Scientist: This site on a gammaproteobacterial PilZ domain-containing protein mixes hydrophobic side chains with charged ones and backbone groups able to hydrogen-bond. How does a nanobody cover the greasy parts while satisfying the polar ones?

The target: MPASTNGLAVQERRKLERHHVSSSLEVFDLDTGEFLGRVVDLHTEGLMLLSERPIELYRGYTLQVNLPMIFDGMREILLDARSLWHRESLAGGQYWTGLHFTHLPDASRRCIERMVGSA

The starting nanobody: QVQLVETGGGLVQPGGSLRLSCTASGFSVSSYFMNWVRQAPGKGLEWLSGIIPIFGITYYADSVKGRFTISRDNAKNTLYLQMNSLQPDDTAVYFCARIEFGLISSPRTYWGQGTQVTVSS

Predicted starting complex, target first:
């Protein structure tokens, strides 16, 4: 509901969503609009990201995680996280990154808890 | 203890198909990030596909997208890789892997013993 009252900001955020129609948990840097990668593991304290470029370590990010369907009334999860480690995956050009949540709004926390608990 | 056992490898002609199986014990395949990885002769490991607990979402490497399909059967506690349109470049030992998120450190990986796939004319 509140997103619809922020016309220009909502449009800029919706541009991120129009970039990919996917059945994956896609992750965007909310500040730049850049697609970062996809969630491959999720906990209440952090997530693991699969990306096609290295994610700079020890950096804070404001992330938008797009859901593949509406879940717990949400189409996306917003959170702040810091990258703590990465490693090149097994093929060149892919990377795994561990991100620790530094700020998790209550709605996002509840949504994540339900996603992890429903698995 | 965590165990992963791959089966279903073999010799196949180019253009052929195989289905690999990975039977898990000590944990539920539906509860973890489960993956297929291969290692061609003289080369490093290559991640192929993964399936995560959250919504059962599947991911694929570009090299196999459209040809390979990951799936799981929770009742049999088994992960599958359906491989179609196999080519000589797909020749490798194929591993099933559980990749466990480490919050502070790089992920812990539990491997099976692997199954050989040979694609040869």
């Amino acid at each position: 509901m509140p997103a619809s009252t922020n016309g220009l900001a909502v449009q800029e955020r919706r541009k991120l969503e129009r970039h990919h129609v996917s059945s994956s948990l896609e992750v965007f840097d909310l500040d730049t609009g850049e697609f970062l990668g996809r969630v491959v593991d999720l906990h209440t304290e952090g997530l693991m990201l699969l990306s096609e470029r290295p994610i700079e370590l020890y950096r804070g990010y404001t992330l938008q995680v797009n859901l593949p369907m509406i879940f717990d009334g949400m189409r996306e999860i917003l959170l702040d996280a810091r990258s703590l480690w990465h490693r090149e995956s097994l093929a060149g050009g892919q990377y795994w990154t561990g991100l620790h949540f530094t700020h998790l709004p209550d709605a996002s926390r509840r949504c994540i808890e339900r996603m992890v608990g429903s698995a | 203890q965590v165990q992963l056992v791959e089966t279903g490898g073999g010799l196949v002609q180019p253009g052929g198909s195989l289905r690999l199986s990975c039977t898990a014990s000590g944990f539920s395949v539906s509860s973890y990030f489960m993956n297929w990885v291969r290692q061609a002769p003289g080369k490093g490991l290559e991640w192929l596909s993964g399936i995560i607990p959250i919504f059962g979402i599947t991911y694929y490497a570009d090299s196999v997208k459209g040809r390979f399909t990951i799936s799981r059967d929770n009742a049999k506690n088994t992960l599958y890789l359906q491989m179609n349109s196999l080519q000589p470049d797909d020749t490798a030992v194929y591993f099933c892997a559980r990749i466990e998120f480490g919050l502070i450190s790089s992920p812990r990986t539990y491997w099976g013993q692997g199954t050989q796939v040979t694609v040869s004319s």

Colleague: All structures and effects on binding here are computed, not measured. Numbering runs sequentially along each chain, not by an antibody scheme.

Scientist: In the binder's CDR2, I52 rests against target V40. Is the binder improved by I52→F?

Colleague: It appears not; predicted binding worsens greatly. No reliable pose emerges, so I can only infer that the ring is too bulky there.

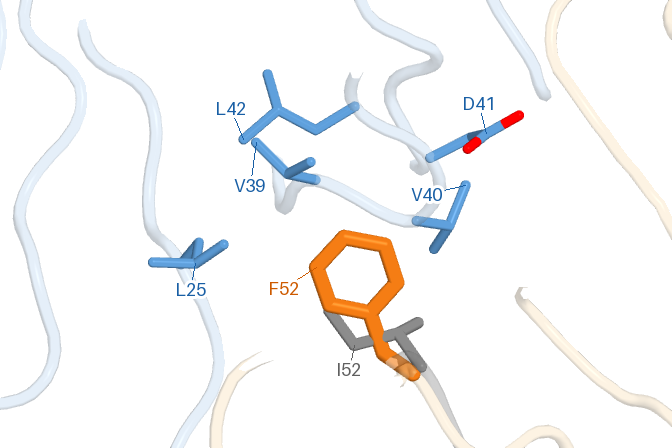
I52→F near target V39, V40 and D41, with the old side chain gray, the new one orange and target residues blue. Here and below, any dashes link polar atoms that lie close in one sampled model; some don't hold up in repeat predictions, and the text doesn't count them.

Scientist: Binder P53 grazes target A119, I54 contacts L25, L42, M115 and V116, and I57 lies against S23, S24, L25 and P68. Would ordering P53→M/I54→G/I57→Y give me a better binder?

Colleague: No, a far worse one is predicted, with no dependable pose. Removing proline and adding glycine may loosen the loop, but no single substitution can be blamed.

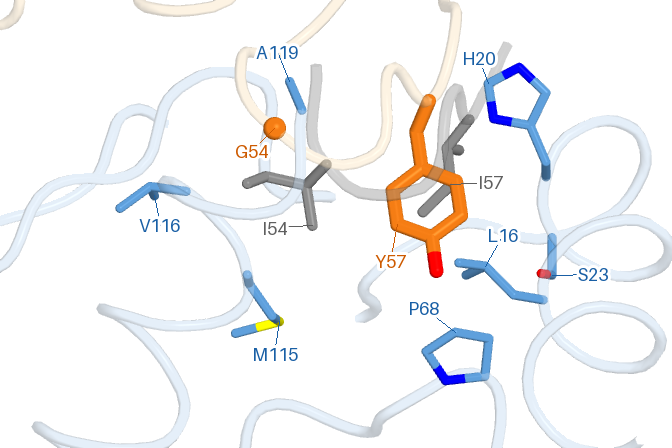
I57→Y and I54→G with target S23, P68, M115 and V116.

Scientist: In CDR3, I99 touches target W96. Is I99→V an upgrade or a downgrade?

Colleague: A predicted upgrade, and it becomes the incumbent. V99 touches both L90 and W96. Binder F33 also reaches W96, while N35 and T109 reach L90. The shorter side chain probably lets the surfaces settle closer.

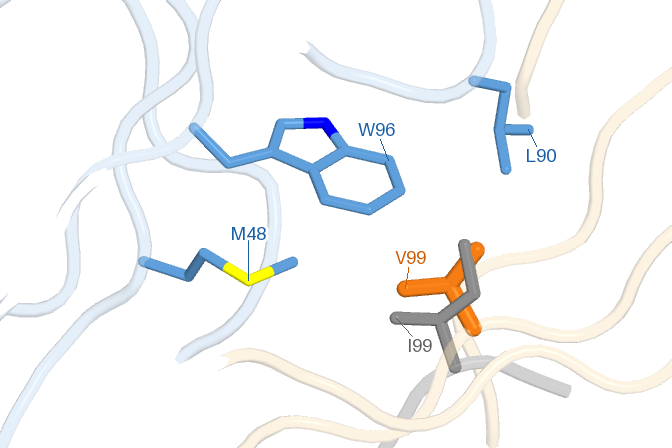
I99→V with target M48, L90 and W96.

Scientist: Binder F101 contacts target D41, H43, G46, L47 and M48, and its backbone hydrogen-bonds to D41. How does F101→M stack up against the incumbent?

Colleague: Behind it in predicted binding. Methionine keeps only D41 and M48, without the hydrogen bond, and binder L103 loses target H100. A flexible chain seems to fill this space less well than a flat ring.

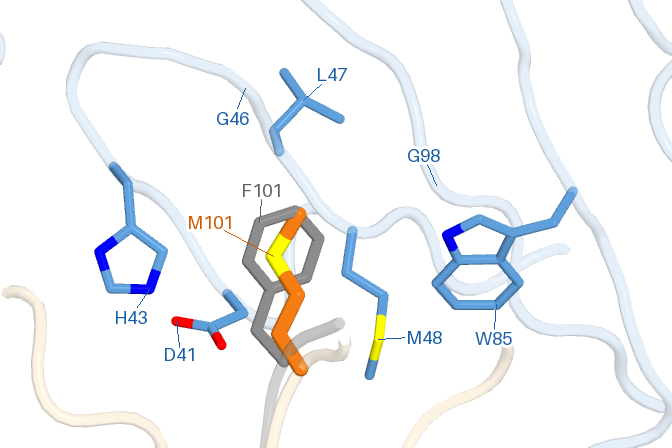
F101→M with target D41, H43 and M48.

Scientist: Besides F101, binder F55 meets target P68, M69, F71 and M115, and the S105 backbone hydrogen-bonds to target W85. Would F55→L/F101→L/S105→L lose grip?

Colleague: Yes, its modelled grip loosens. L55 retains only F71, L101 loses G46, L47 and its hydrogen bond, and L105 merely brushes W85. Losing the rings plausibly matters, though the effects are entangled.

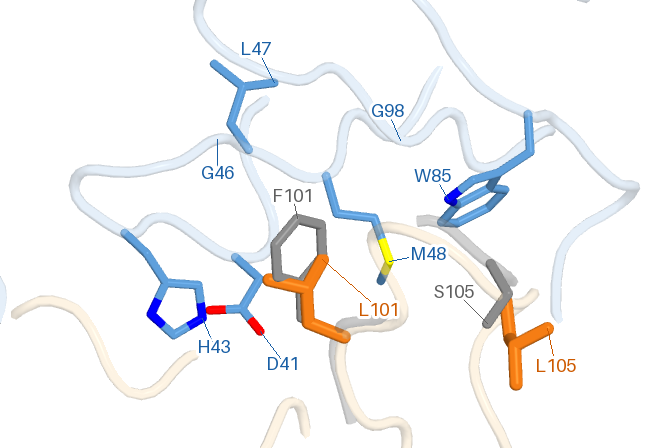
F101→L and S105→L with target D41, H43, M48 and W85.

Scientist: Is the binder improved by S105→M alone, at the position that bonds to target W85?

Colleague: It appears not; predicted binding hardly changes, and the incumbent stays. Methionine only skims W85, suggesting that this hydrogen bond is dispensable.

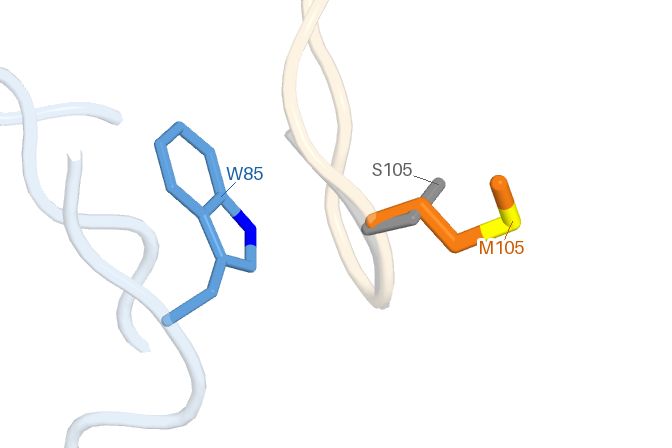
S105→M beside target W85.

Scientist: Binder T109 leans on target L90. Would ordering T109→F give me a better binder?

Colleague: No, the prediction is much worse. F109 contacts W96 instead, while binder F33 loses W96, and N35 and V99 lose L90. The ring may wedge apart the patch that closed with I99→V.

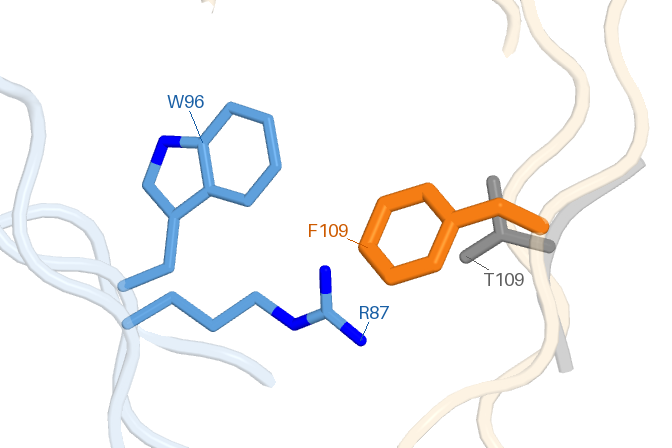
T109→F near target R87 and W96, with the old binder laid onto the new pose.

Scientist: Binder S106 sits against target W85 and R87. Is S106→G an upgrade or a downgrade?

Colleague: A computed upgrade, so it joins I99→V in the incumbent. Glycine scarcely touches either residue, but binder F101 gains W85 and P107 trades M48 for R87, although the S105 hydrogen bond goes. Glycine's backbone freedom may let CDR3 reseat itself.

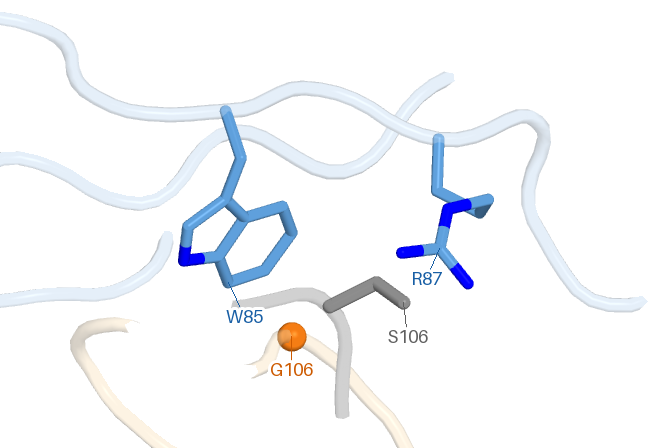
S106→G with target W85 and R87.

Scientist: In CDR1, F33 contacts target V40 and W96. How does F33→Y compare with the incumbent?

Colleague: Far behind in the prediction, with no trustworthy pose. Burying a hydroxyl might be costly in these surroundings, but there are no contacts to confirm that.

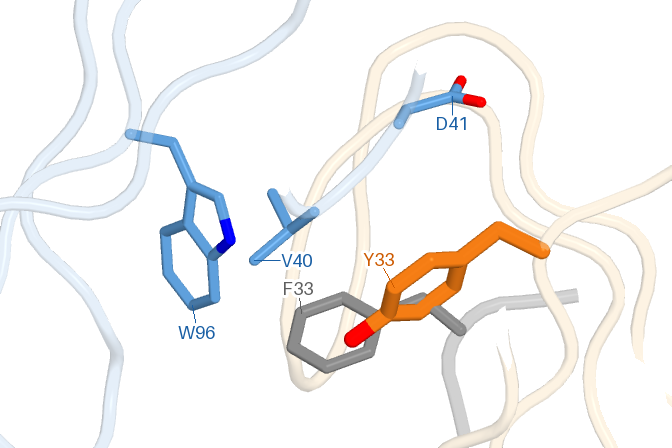
F33→Y with target V40, D41 and W96.

Scientist: Binder L103 touches target E45 and H100, and its backbone bonds to W85. Would L103→A lose grip?

Colleague: Yes, its expected grip loosens sharply. Alanine keeps the backbone bond but loses the packing, and neighbouring G102 loses its own bond to W85. Leucine's reach probably anchors this loop.

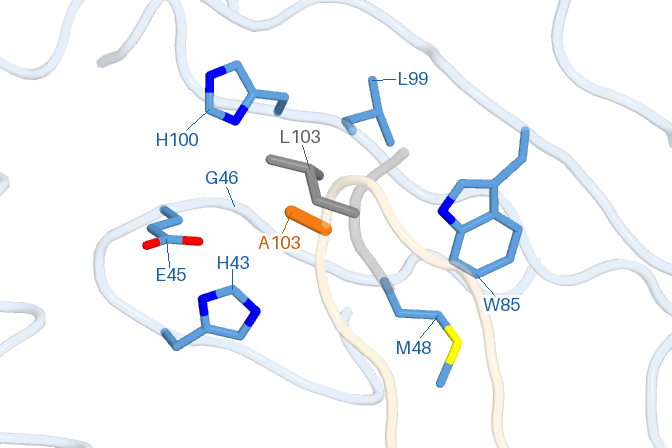
L103→A with target E45, W85 and H100.

Scientist: Binder V99 lies against target L90 and W96. Does V99→N improve things?

Colleague: It appears not; computed binding falls steeply and the pose is uncertain. An amide probably pays to shed water without finding partners in this greasy patch.

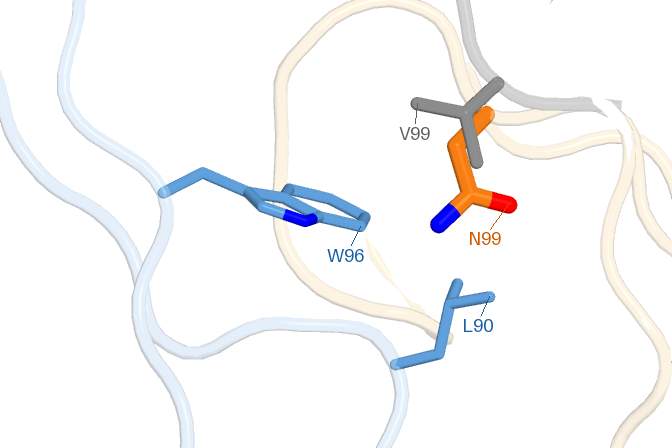
V99→N near target L90 and W96, with the variant laid onto the earlier design's pose.

Scientist: Binder F33 meets target V40 and W96, the G102 backbone bonds to W85, and I104 grazes L84 and W85. Would ordering F33→Y/G102→S/I104→F give me a better binder?

Colleague: Yes, a better one is predicted, and all three enter the incumbent. Y33 keeps V40 and W96, S102 loses the bond and brushes M48 and W85, and F104 settles against L84. Since F33→Y alone fares so badly, its effect seems to depend on CDR3. The added L84 packing may help, but no design isolates it.

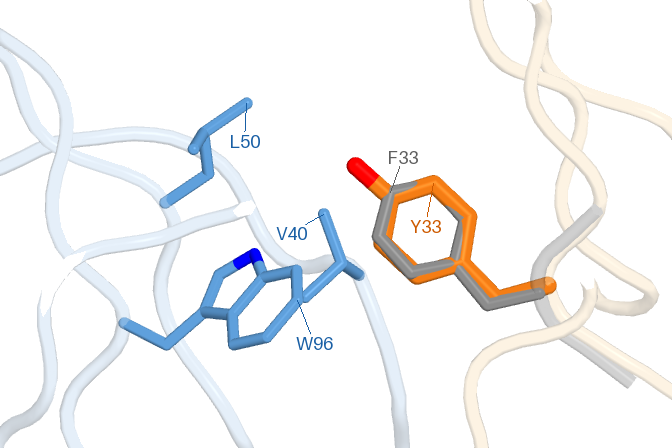
F33→Y with target V40, L50 and W96.

Scientist: In CDR2, T58 only skims target S23. Is T58→I an upgrade or a downgrade?

Colleague: Neither; a predicted sideways move, and it is not kept. Isoleucine makes no lasting target contact, so its extra hydrophobic surface probably goes unused. Binder Y59 loses its bond to target L25.

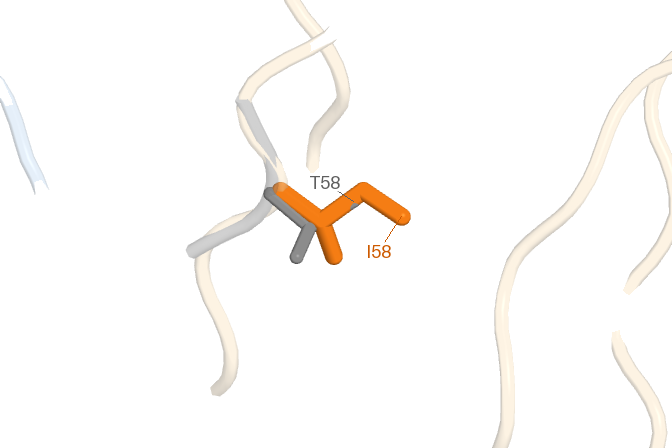
T58→I, with no target residue close enough to be drawn.

Scientist: Binder F55 covers the target patch around F71. Y59 contacts S24, R38 and V40 and hydrogen-bonds to the L25 and V39 backbones, while P107 meets W85, R87 and W96. How does F55→V/Y59→S/P107→Y stack up?

Colleague: Far behind the incumbent, as modelled. V55 loses P68 and M69, S59 only grazes R38, and Y107 loses W85. Serine is probably too short to replace tyrosine's bonds, though any of the three could contribute.

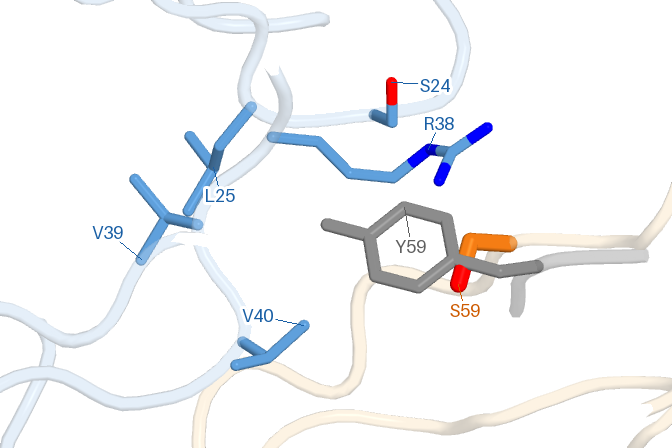
Y59→S with target S24, L25, R38, V39 and V40.

Scientist: Binder F55 touches target P68, M69, F71 and M115. Would F55→Y lose grip?

Colleague: No, its predicted grip stays about the same, so the incumbent stands. Tyrosine keeps those contacts and adds S118, while binder Y59 loses its L25 bond. The ring seems to do the work, with little net benefit from the hydroxyl.

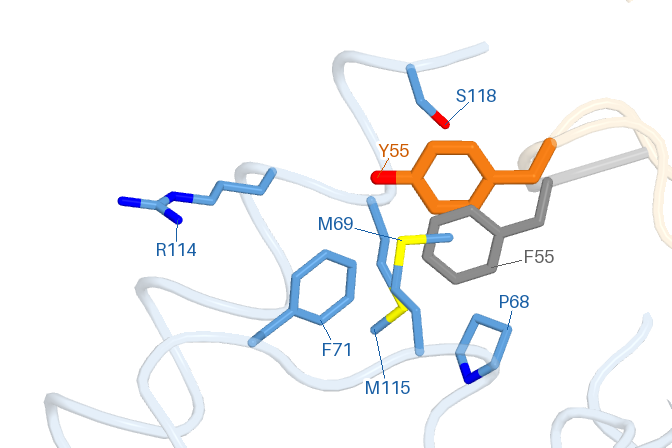
F55→Y with target P68, M69, F71, M115 and S118.

Scientist: Binder I57 lies along target S23, S24, L25 and P68. Is the binder improved by I57→M?

Colleague: It appears not; computed binding is about level, and isoleucine stays. Methionine touches the same residues, suggesting that either hydrophobic shape fits. Binder F55 gains target L25, while Y59 loses its bond there.

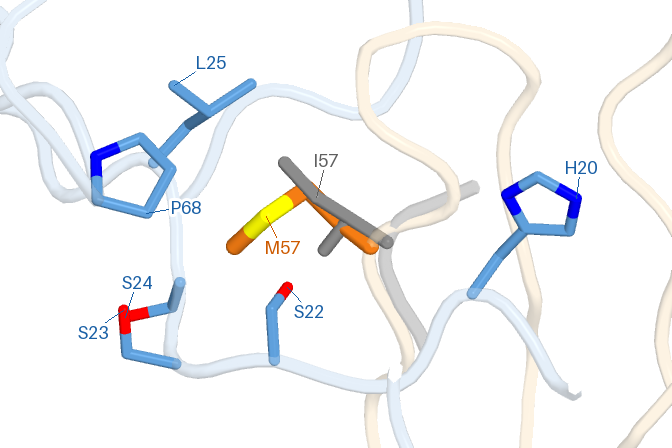
I57→M with target S23, S24, L25 and P68.

Scientist: Which design is best overall?

Colleague: The one carrying F33→Y/I99→V/G102→S/I104→F/S106→G. It is predicted to bind far better than the start, with a confidently modelled interface.

Its sequence: QVQLVETGGGLVQPGGSLRLSCTASGFSVSSYYMNWVRQAPGKGLEWLSGIIPIFGITYYADSVKGRFTISRDNAKNTLYLQMNSLQPDDTAVYFCARVEFSLFSGPRTYWGQGTQVTVSS

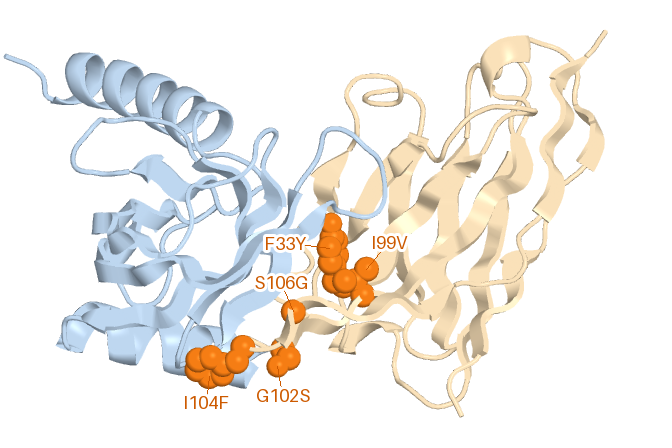
The whole final complex, with the target pale blue, the binder pale orange and side chains that differ from the start as orange spheres.

Scientist: What does this target want from a binder?

Colleague: The predictions favor closely fitted hydrophobic packing, supported by hydrogen bonds involving the backbone. In the binder's CDR2, that means isoleucine at 52 against target V40, hydrophobic chains at 54 and 57, and probably an aromatic ring at 55 and tyrosine at 59, although 54 and 59 are never changed alone.

In CDR3, they favor a small nonpolar residue at 99 against target L90 and W96, a ring at 101 over M48, leucine at 103 reaching E45 and H100, and glycine at 106. Binder Y33 is favored only in the company of S102 and F104. They argue against bulky rings at 52 or 109, a polar amide at 99, replacing the ring at 101 with a flexible chain, and trimming back 103.